Side-chain swaps in a nanobody against an I42 family protease inhibitor

The target was a protease inhibitor I42 family protein from unclassified Roseateles, or possibly one domain of it: MRLKFEAGKPFELKLGSAPSTGYLWEPLTPPAGLRVSELAMEQVAAPSPGDGGQQVFQVLADKPGHYVLAFQYKRRWEREPIETRVIELDLY

The starting nanobody, numbered sequentially along its chain, was: QVQLVESGGGLVRTGGSLRLSCAASGSNIRILLAKWYRQAPGLQREWIATIPVGSSPEYASSVEGRFTGSRENEETVYLYLNNLEPEDTAVYYCEVYLSSRRGGYWGQGTQVTVSS

A model of the two together, with the target as the first chain:
Amino acid sequence: MRLKFEAGKPFELKLGSAPSTGYLWEPLTPPAGLRVSELAMEQVAAPSPGDGGQQVFQVLADKPGHYVLAFQYKRRWEREPIETRVIELDLY
Amino acid sequence: QVQLVESGGGLVRTGGSLRLSCAASGSNIRILLAKWYRQAPGLQREWIATIPVGSSPEYASSVEGRFTGSRENEETVYLYLNNLEPEDTAVYYCEVYLSSRRGGYWGQGTQVTVSS
């Protein structure tokens, strides 16, 4: 997945999850210059129908560039994820 | 601190096969994404494959069905080149993106030469 956003402004990534199963998305340590934090739903800038089944992560990059960010889908007590998702970010 | 080494190129006849290797070494290496490119003399570098962790690889139409990317482990990816044609003659490059590191890392390339 390859996405394009403006650098210097926070943006949101939405990842589908099934919280009742205990599986959650966790970001891997981002590269330098990229900050990632999870938002509660009341913090989501543009909520939409069905967002209740998703985790929302706020991302901010200080500089334009090409970044690669990864998330692991796992239960917090387990070491190995059942899915890893890689997102390429072209930030202008 | 990070070294990226491509290998596995060589001279083969038309219809032959090669396995290219892209190996990263250094502290706490984990490849999240590998991309393969090739450059024939006098031509622009051409993207040929993208190999992400956790998803199916993607291929350029010129190589789809003949080339297969895979991961050996967190530090090494392969590109299998099958049913090679003289038009596949090029220097092949790997670009990798690593967990917690900024930017892509490139190797120096490996030569593939396909004779008739």
């Amino acid at each position: 997945m390859r996405l394009k956003f403006e650098a210097g402004k926070p943006f949101e990534l939405k990842l589908g999850s099934a919280p009742s199963t205990g599986y959650l998305w966790e970001p891997l340590t981002p590269p330098a210059g990229l900050r990632v934090s999870e938002l509660a739903m009341e913090q989501v800038a543009a909520p939409s129908p069905g967002d209740g089944g998703q985790q929302v992560f706020q991302v901010l990059a200080d500089k334009p560039g090409h970044y690669v960010l990864a998330f692991q889908y796992k239960r917090r007590w387990e070491r190995e994820p059942i899915e890893t998702r890689v997102i390429e970010l072209d930030l202008y | 601190q990070v070294q990226l080494v491509e290998s596995g190129g060589g001279l083969v006849r038309t219809g032959g096969s090669l396995r290219l290797s892209c190996a990263a070494s250094g502290s706490n290496i984990r490849i999240l994404l590998a991309k393969w490119y090739r450059q024939a003399p006098g031509l622009q570098r051409e993207w040929i494959a993208t190999i992400p962790v956790g998803s199916s690889p993607e291929y350029a139409s010129s190589v789809e069905g003949r080339f297969t990317g895979s991961r050996e482990n967190e530090e090494t990816v392969y590109l299998y080149l099958n049913n090679l044609e003289p038009e596949d003659t090029a220097v092949y490059y790997c670009e990798v993106y690593l967990s917690s590191r900024r930017g892509g890392y490139w190797g120096q390339g490996t030569q593939v030469t396909v004779s008739s």

All structures and binding effects described here were computed, and none was measured.

Round 1 examined V53I with S100D, and predicted binding was essentially unaffected. In the binder's CDR2, V53 had rested against target T84, and the longer isoleucine reached target V86 as well. In CDR3, aspartate kept the serine's contact with target T29 and added a hydrogen bond between their backbones. The added contacts brought no clear benefit, so the starting design remained the current lead.

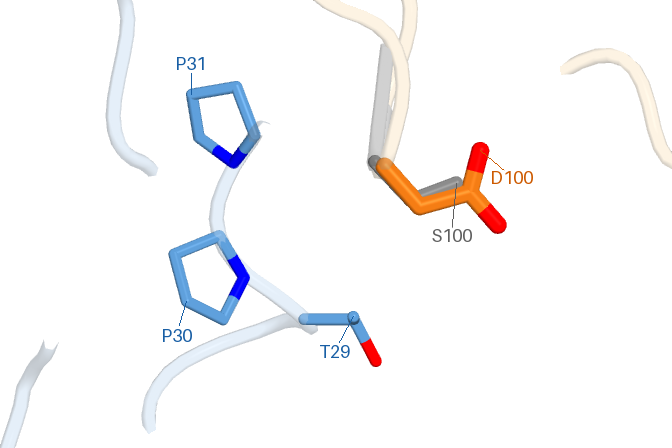
S100D beside target T29, P30 and P31, with the old side chain in gray, the new one in orange and target residues in blue. In every panel, a dashed line is a polar contact in that particular model; the discussion ignores those that don't recur across predictions.

If I had to sum up round 2, K35R with R102M, in a word, the prediction would be "worse". In CDR1, arginine preserved the lysine's salt bridge to target E88, along with its closeness to the like-charged target R2. In CDR3, R102 had only grazed target P31, A32, K63, P64 and Y67, whereas methionine settled against Y67. Binder S100 also gained a backbone hydrogen bond to target T29. These contacts did not explain the decline, and neither swap was kept.

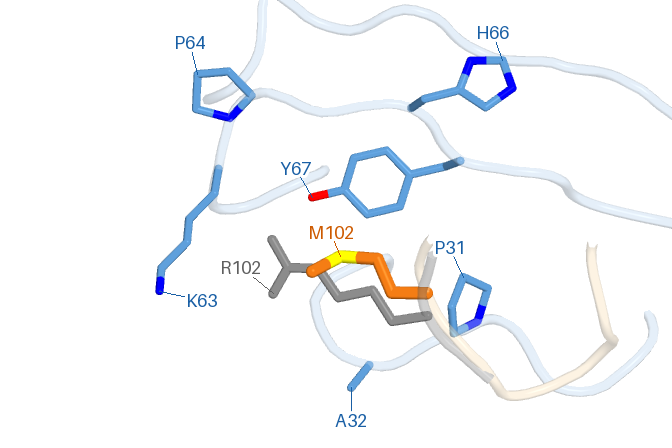
R102M with target P31, A32, K63, P64, H66 and Y67.

When L32I and L33A were introduced in round 3, what we saw was far looser predicted binding. Both CDR1 leucines had lain against target V68, with L32 also touching target A70 and L33 target E88. The variant could not be placed reliably on the target. Isoleucine branches closer to the backbone and alanine is much shorter, so the pair probably spoiled a close hydrophobic fit, though their shares could not be separated. Both leucines stayed.

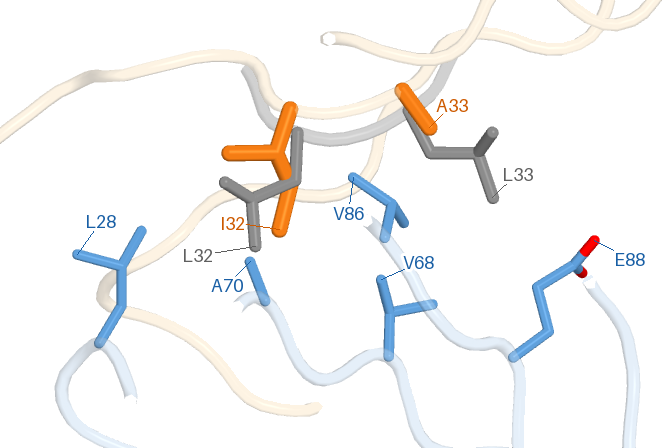
L32I and L33A, overlaid on the earlier design's pose, with target L28, V68, A70, V86 and E88.

Introduced in round 4, K35Q with S99T was a large setback for predicted binding. Binder K35 had paired with target E88, while S99 in CDR3 had only brushed target L28 and T29. No dependable binding arrangement emerged for the variant. Neutral glutamine cannot form a salt bridge, which made K35Q the likelier cause, although it was not tested alone. The current lead was unchanged.

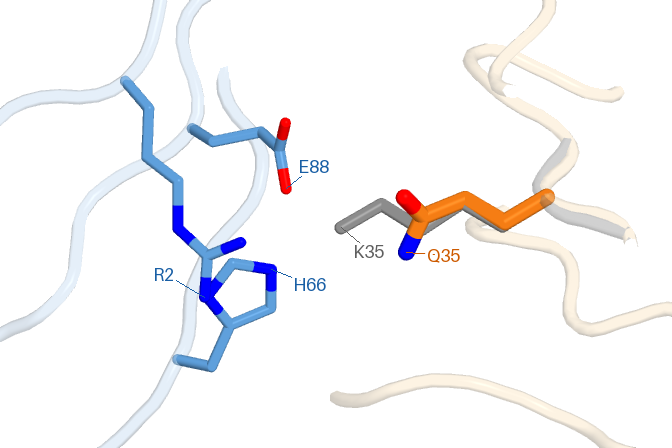
K35Q, overlaid on the earlier design's pose, with target R2, H66 and E88.

Round 5 examined R102I alone, and modelled binding was diminished by it. Isoleucine replaced the arginine's glancing contacts with firmer packing against P31 and A32 in a target loop. As with methionine earlier, a hydrophobic side chain found a surface to lean on, yet the design fared worse, suggesting that packing alone was not enough here. The swap was dropped.

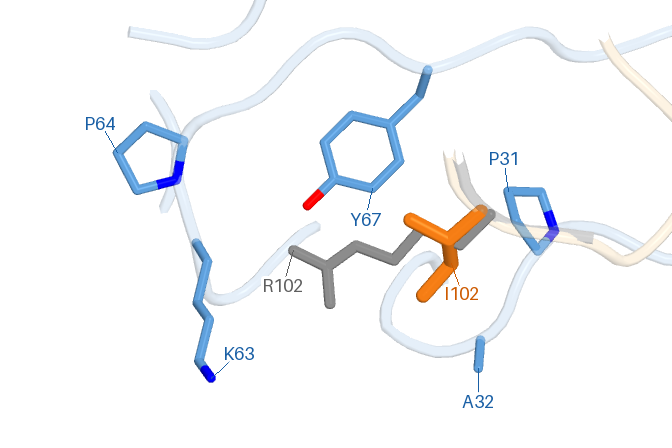
R102I with target P31, A32, K63, P64 and Y67.

Summed up briefly, the prediction for L32F in round 6 was "much worse". The leucine had fitted against target V68 and A70, but with phenylalanine the binder had no trustworthy position on the target. This single swap showed that hydrophobic character was not sufficient at binder position 32. The rigid aromatic ring was probably the wrong shape for the space, and leucine was retained.

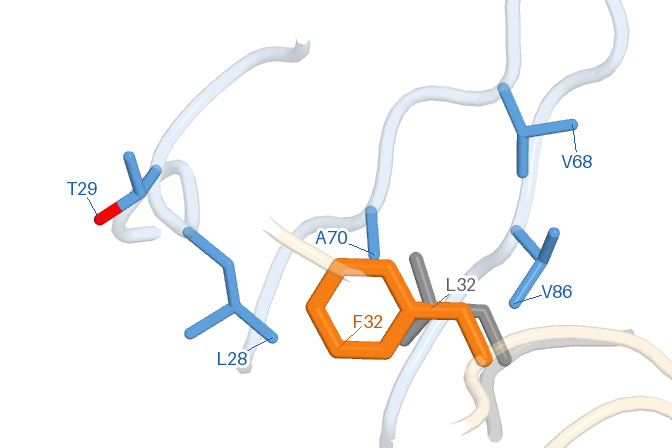
L32F with target L28, T29, V68, A70 and V86.

When V53W and S100G went in for round 7, we saw tighter predicted binding. Tryptophan lay against target T84, as valine had. Glycine gave up the serine's packing against target T29 and formed a backbone-to-backbone hydrogen bond with it. The broad indole ring may have covered T84 more fully, and glycine may have let CDR3 bend more comfortably. The hydrogen bond alone was an unlikely explanation, since it had appeared in rounds 1 and 2 without a gain. Neither swap could be credited separately, and both were carried into the current lead.

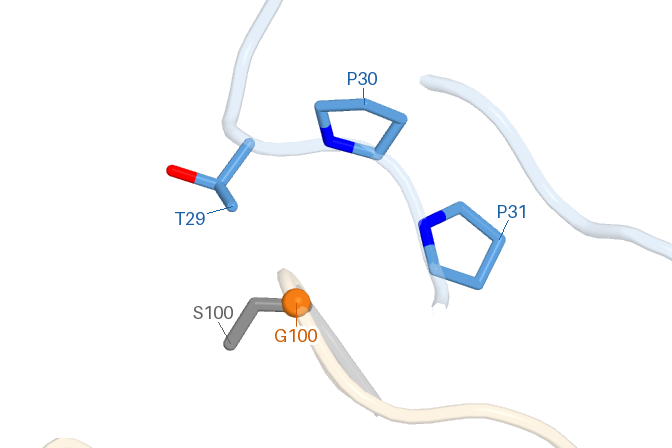
S100G with target T29, P30 and P31.

Introduced into this new lead in round 8, P52V was a setback for computed binding. The CDR2 proline had scarcely reached target V86, and valine made fuller contact with it. That did not account for the loss. Proline restricts the backbone, so it may have mattered more for shaping the loop beside binder W53 than for touching the target. P52 stayed.

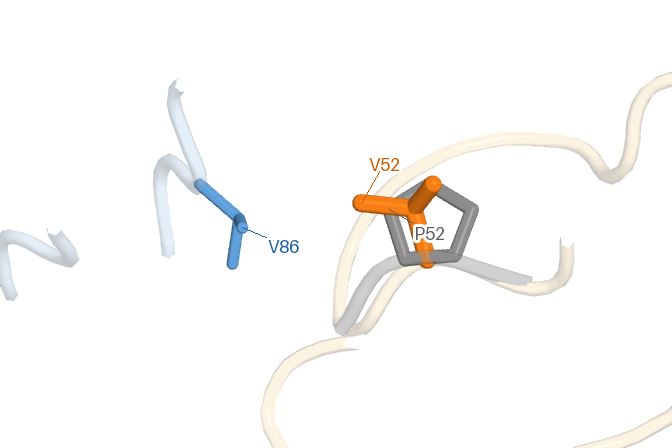
P52V with target V86.

Round 9 examined R102Q, and predicted binding was enhanced by it. Where arginine had only skimmed the surface, glutamine nestled against target P31 and Y67 and hydrogen-bonded to the backbone of target H66. Its neutral amide apparently had the reach and geometry to combine packing with a polar contact that methionine and isoleucine could not offer. Because the swap came alone, the gain belonged to it. The current lead now carried V53W, S100G and R102Q.

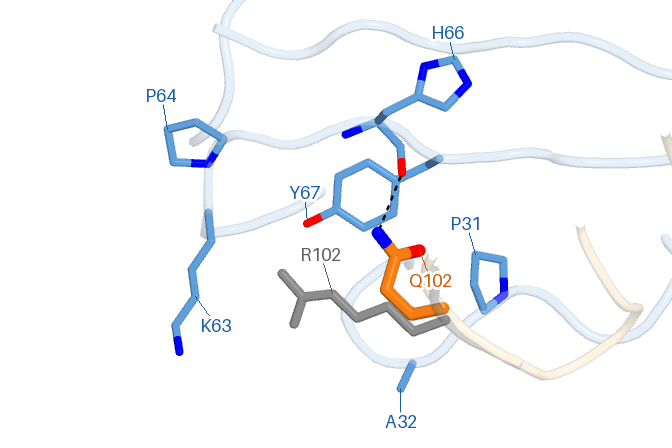
R102Q with target P31, A32, K63, P64, H66 and Y67.

If I had to sum up L33Q with S99R in round 10, the computed verdict would be "far worse". Glutamine at binder position 33 still touched target E88 and gained a hydrogen bond to it, but lost the leucine's contact with target V68. Binder R99 came to rest against target L28, while binder Q102 lost its bond to the backbone of target H66. The new contacts seemed a poor exchange for those surrendered, and both swaps were discarded.

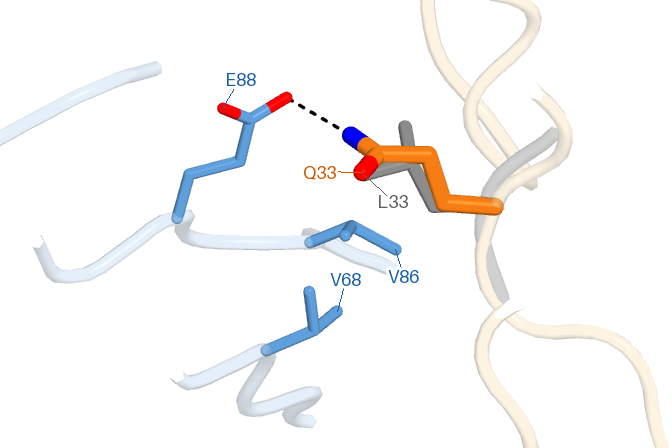
L33Q with target V68, V86 and E88.

With W53I and Q102D in round 11, what we saw was looser modelled binding. Isoleucine touched target V86 as well as T84. Aspartate kept contact with target P31 but left H66 and Y67, instead lying against target A32 and hydrogen-bonding to the backbone of target A32 and G33. Elsewhere, binder R30 met target L28, binder P52 met target V86, and binder S99 bonded to the backbone of target T29. The shorter aspartate may have been unable to reach H66, or the tryptophan may have been missed. Despite the new contacts, the current lead stood.

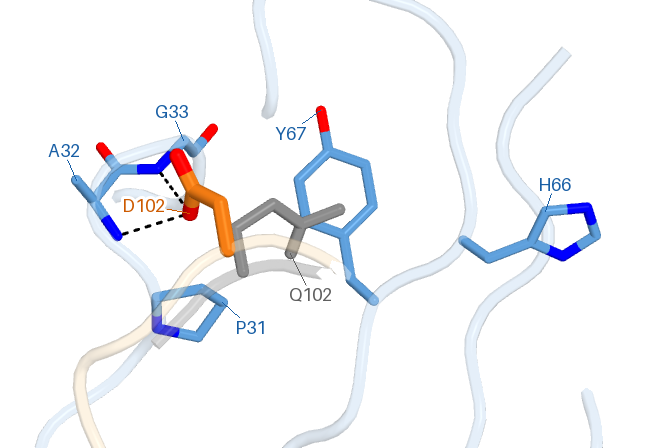
Q102D with target P31, A32, G33, H66 and Y67.

Introduced in round 12, W53V with G100S was a setback for expected binding. These swaps restored the starting residues while leaving binder Q102 in place. Valine still touched target T84, and serine packed against target T29 while keeping the backbone hydrogen bond, so the contacts offered no clear reason. The result agreed with round 7: the W53 and G100 pair was favored with either arginine or glutamine at position 102, and it was kept.

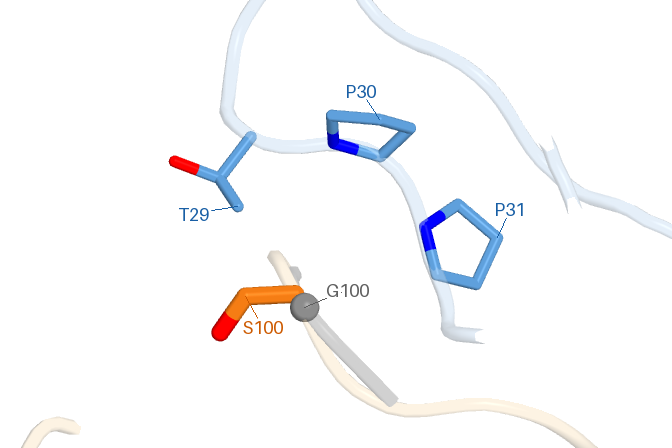
G100S with target T29, P30 and P31.

Round 13 examined L32V with G100F, and predicted binding was greatly diminished. The shorter valine held on to target A70 but no longer reached V68. Phenylalanine leaned on target T29 without the glycine's backbone hydrogen bond. Binder Q102 also shifted onto target A32, losing its contacts with P31 and Y67 and its bond to H66. A bulky ring may have displaced CDR3 while valine loosened the fit of CDR1. Neither swap was carried forward.

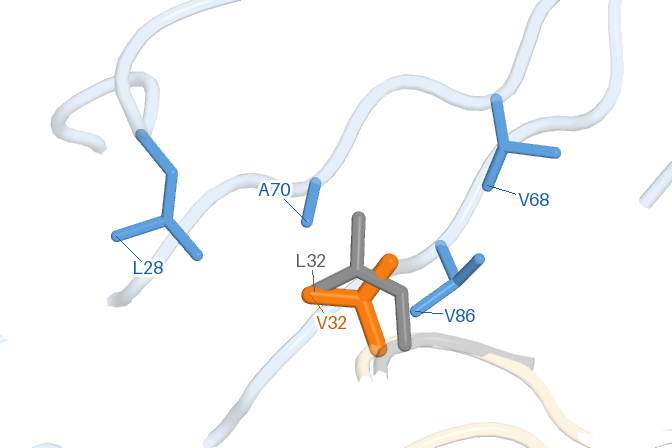
L32V with target L28, V68, A70 and V86.

In a word, the prediction for R101T in round 14 was "worse". Both arginine and threonine at this CDR3 position made only marginal contact with target P31. The difference appeared next door, where binder Q102 lost its packing against P31 and its hydrogen bond to the backbone of target H66. R101 thus seemed to help position its neighbor, perhaps through a loop shape that the beta-branched threonine disfavored. Arginine was retained.

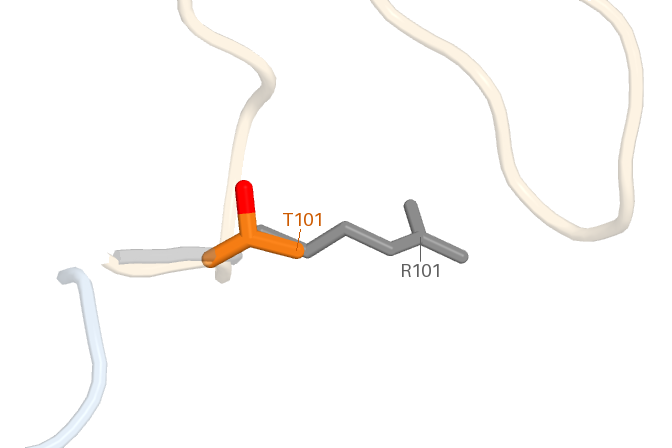
R101T, with no target residue near enough to be drawn.

When W53S and Q102H were introduced in round 15, we saw looser computed binding. The small serine only brushed target T84 and V86, where tryptophan had lain against T84. Histidine kept contact with target Y67 but lost P31 and the bond to the H66 backbone, while binder R30 gained contact with target L28. Histidine can form hydrogen bonds, but its ring probably could not copy the glutamine's geometry. Either swap could have caused the decline, and the current lead was kept.

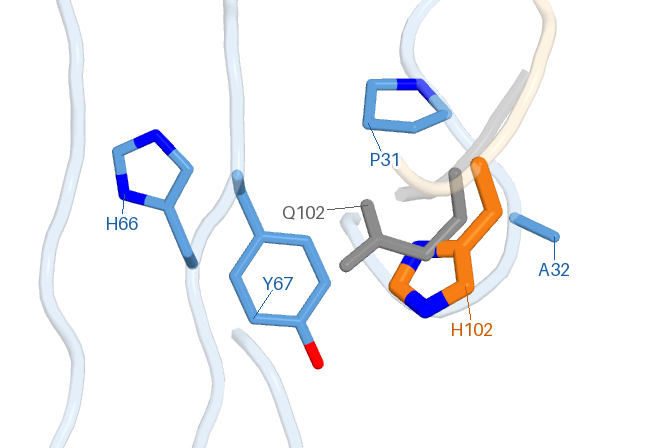
Q102H with target P31, A32, H66 and Y67.

Introduced in round 16, L33T with Y97I was a severe setback for predicted binding. Binder L33 had rested against target V68 and E88, and Y97 in CDR3 against target H66 and V68. The variant could not be positioned with any confidence. Shrinking both side chains, and making one of them polar, plausibly removed much of the cover over V68. Both swaps were rejected.

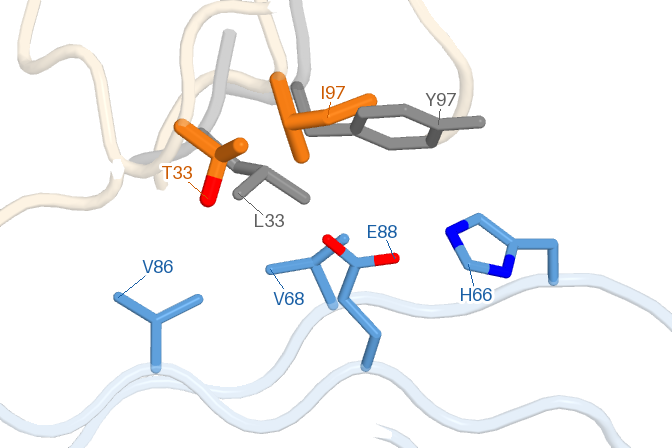
L33T and Y97I, overlaid on the earlier design's pose, with target H66, V68, V86 and E88.

The best design overall was the one from round 9, carrying V53W, S100G and R102Q. It was predicted to bind far better than the starting nanobody, with a confidently modelled interface.

Its sequence was: QVQLVESGGGLVRTGGSLRLSCAASGSNIRILLAKWYRQAPGLQREWIATIPWGSSPEYASSVEGRFTGSRENEETVYLYLNNLEPEDTAVYYCEVYLSGRQGGYWGQGTQVTVSS

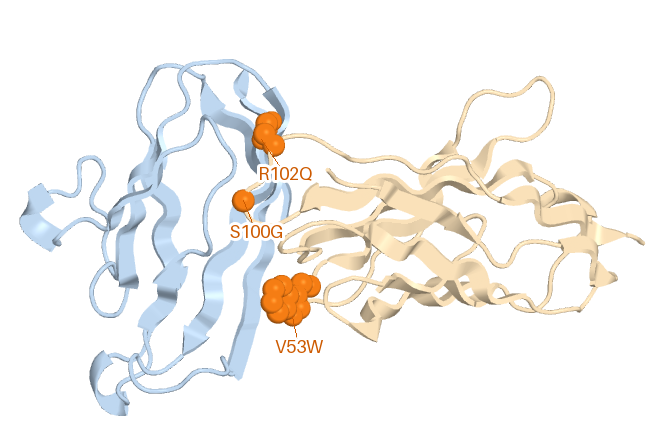
The whole final complex, with the target in pale blue, the binder in pale orange and the side chains changed by V53W, S100G and R102Q as orange spheres.

The predictions favored a binder that covered the target strand around V68 with leucines at positions 32 and 33 and tyrosine at 97, and that offered lysine at 35 to target E88. Around that core, they favored tryptophan at 53 against target T84 together with glycine at 100 beside target T29, a benefit established only for the pair. At binder position 102 they preferred glutamine, which lay against target P31 and Y67 while bonding to the backbone of H66. Binder P52 and R101 were worth keeping despite their slight contact, probably for loop shape.

The changes to avoid were chiefly those in the core: every variant that altered binder L32, L33 or Y97, or removed the charge at 35, was predicted to bind far worse, although only L32F was tested alone. The predictions also went against hydrophobic replacements at 102 and against variants that pulled Q102 away from target H66. Extra contacts at the edges did not make up for losing that fit.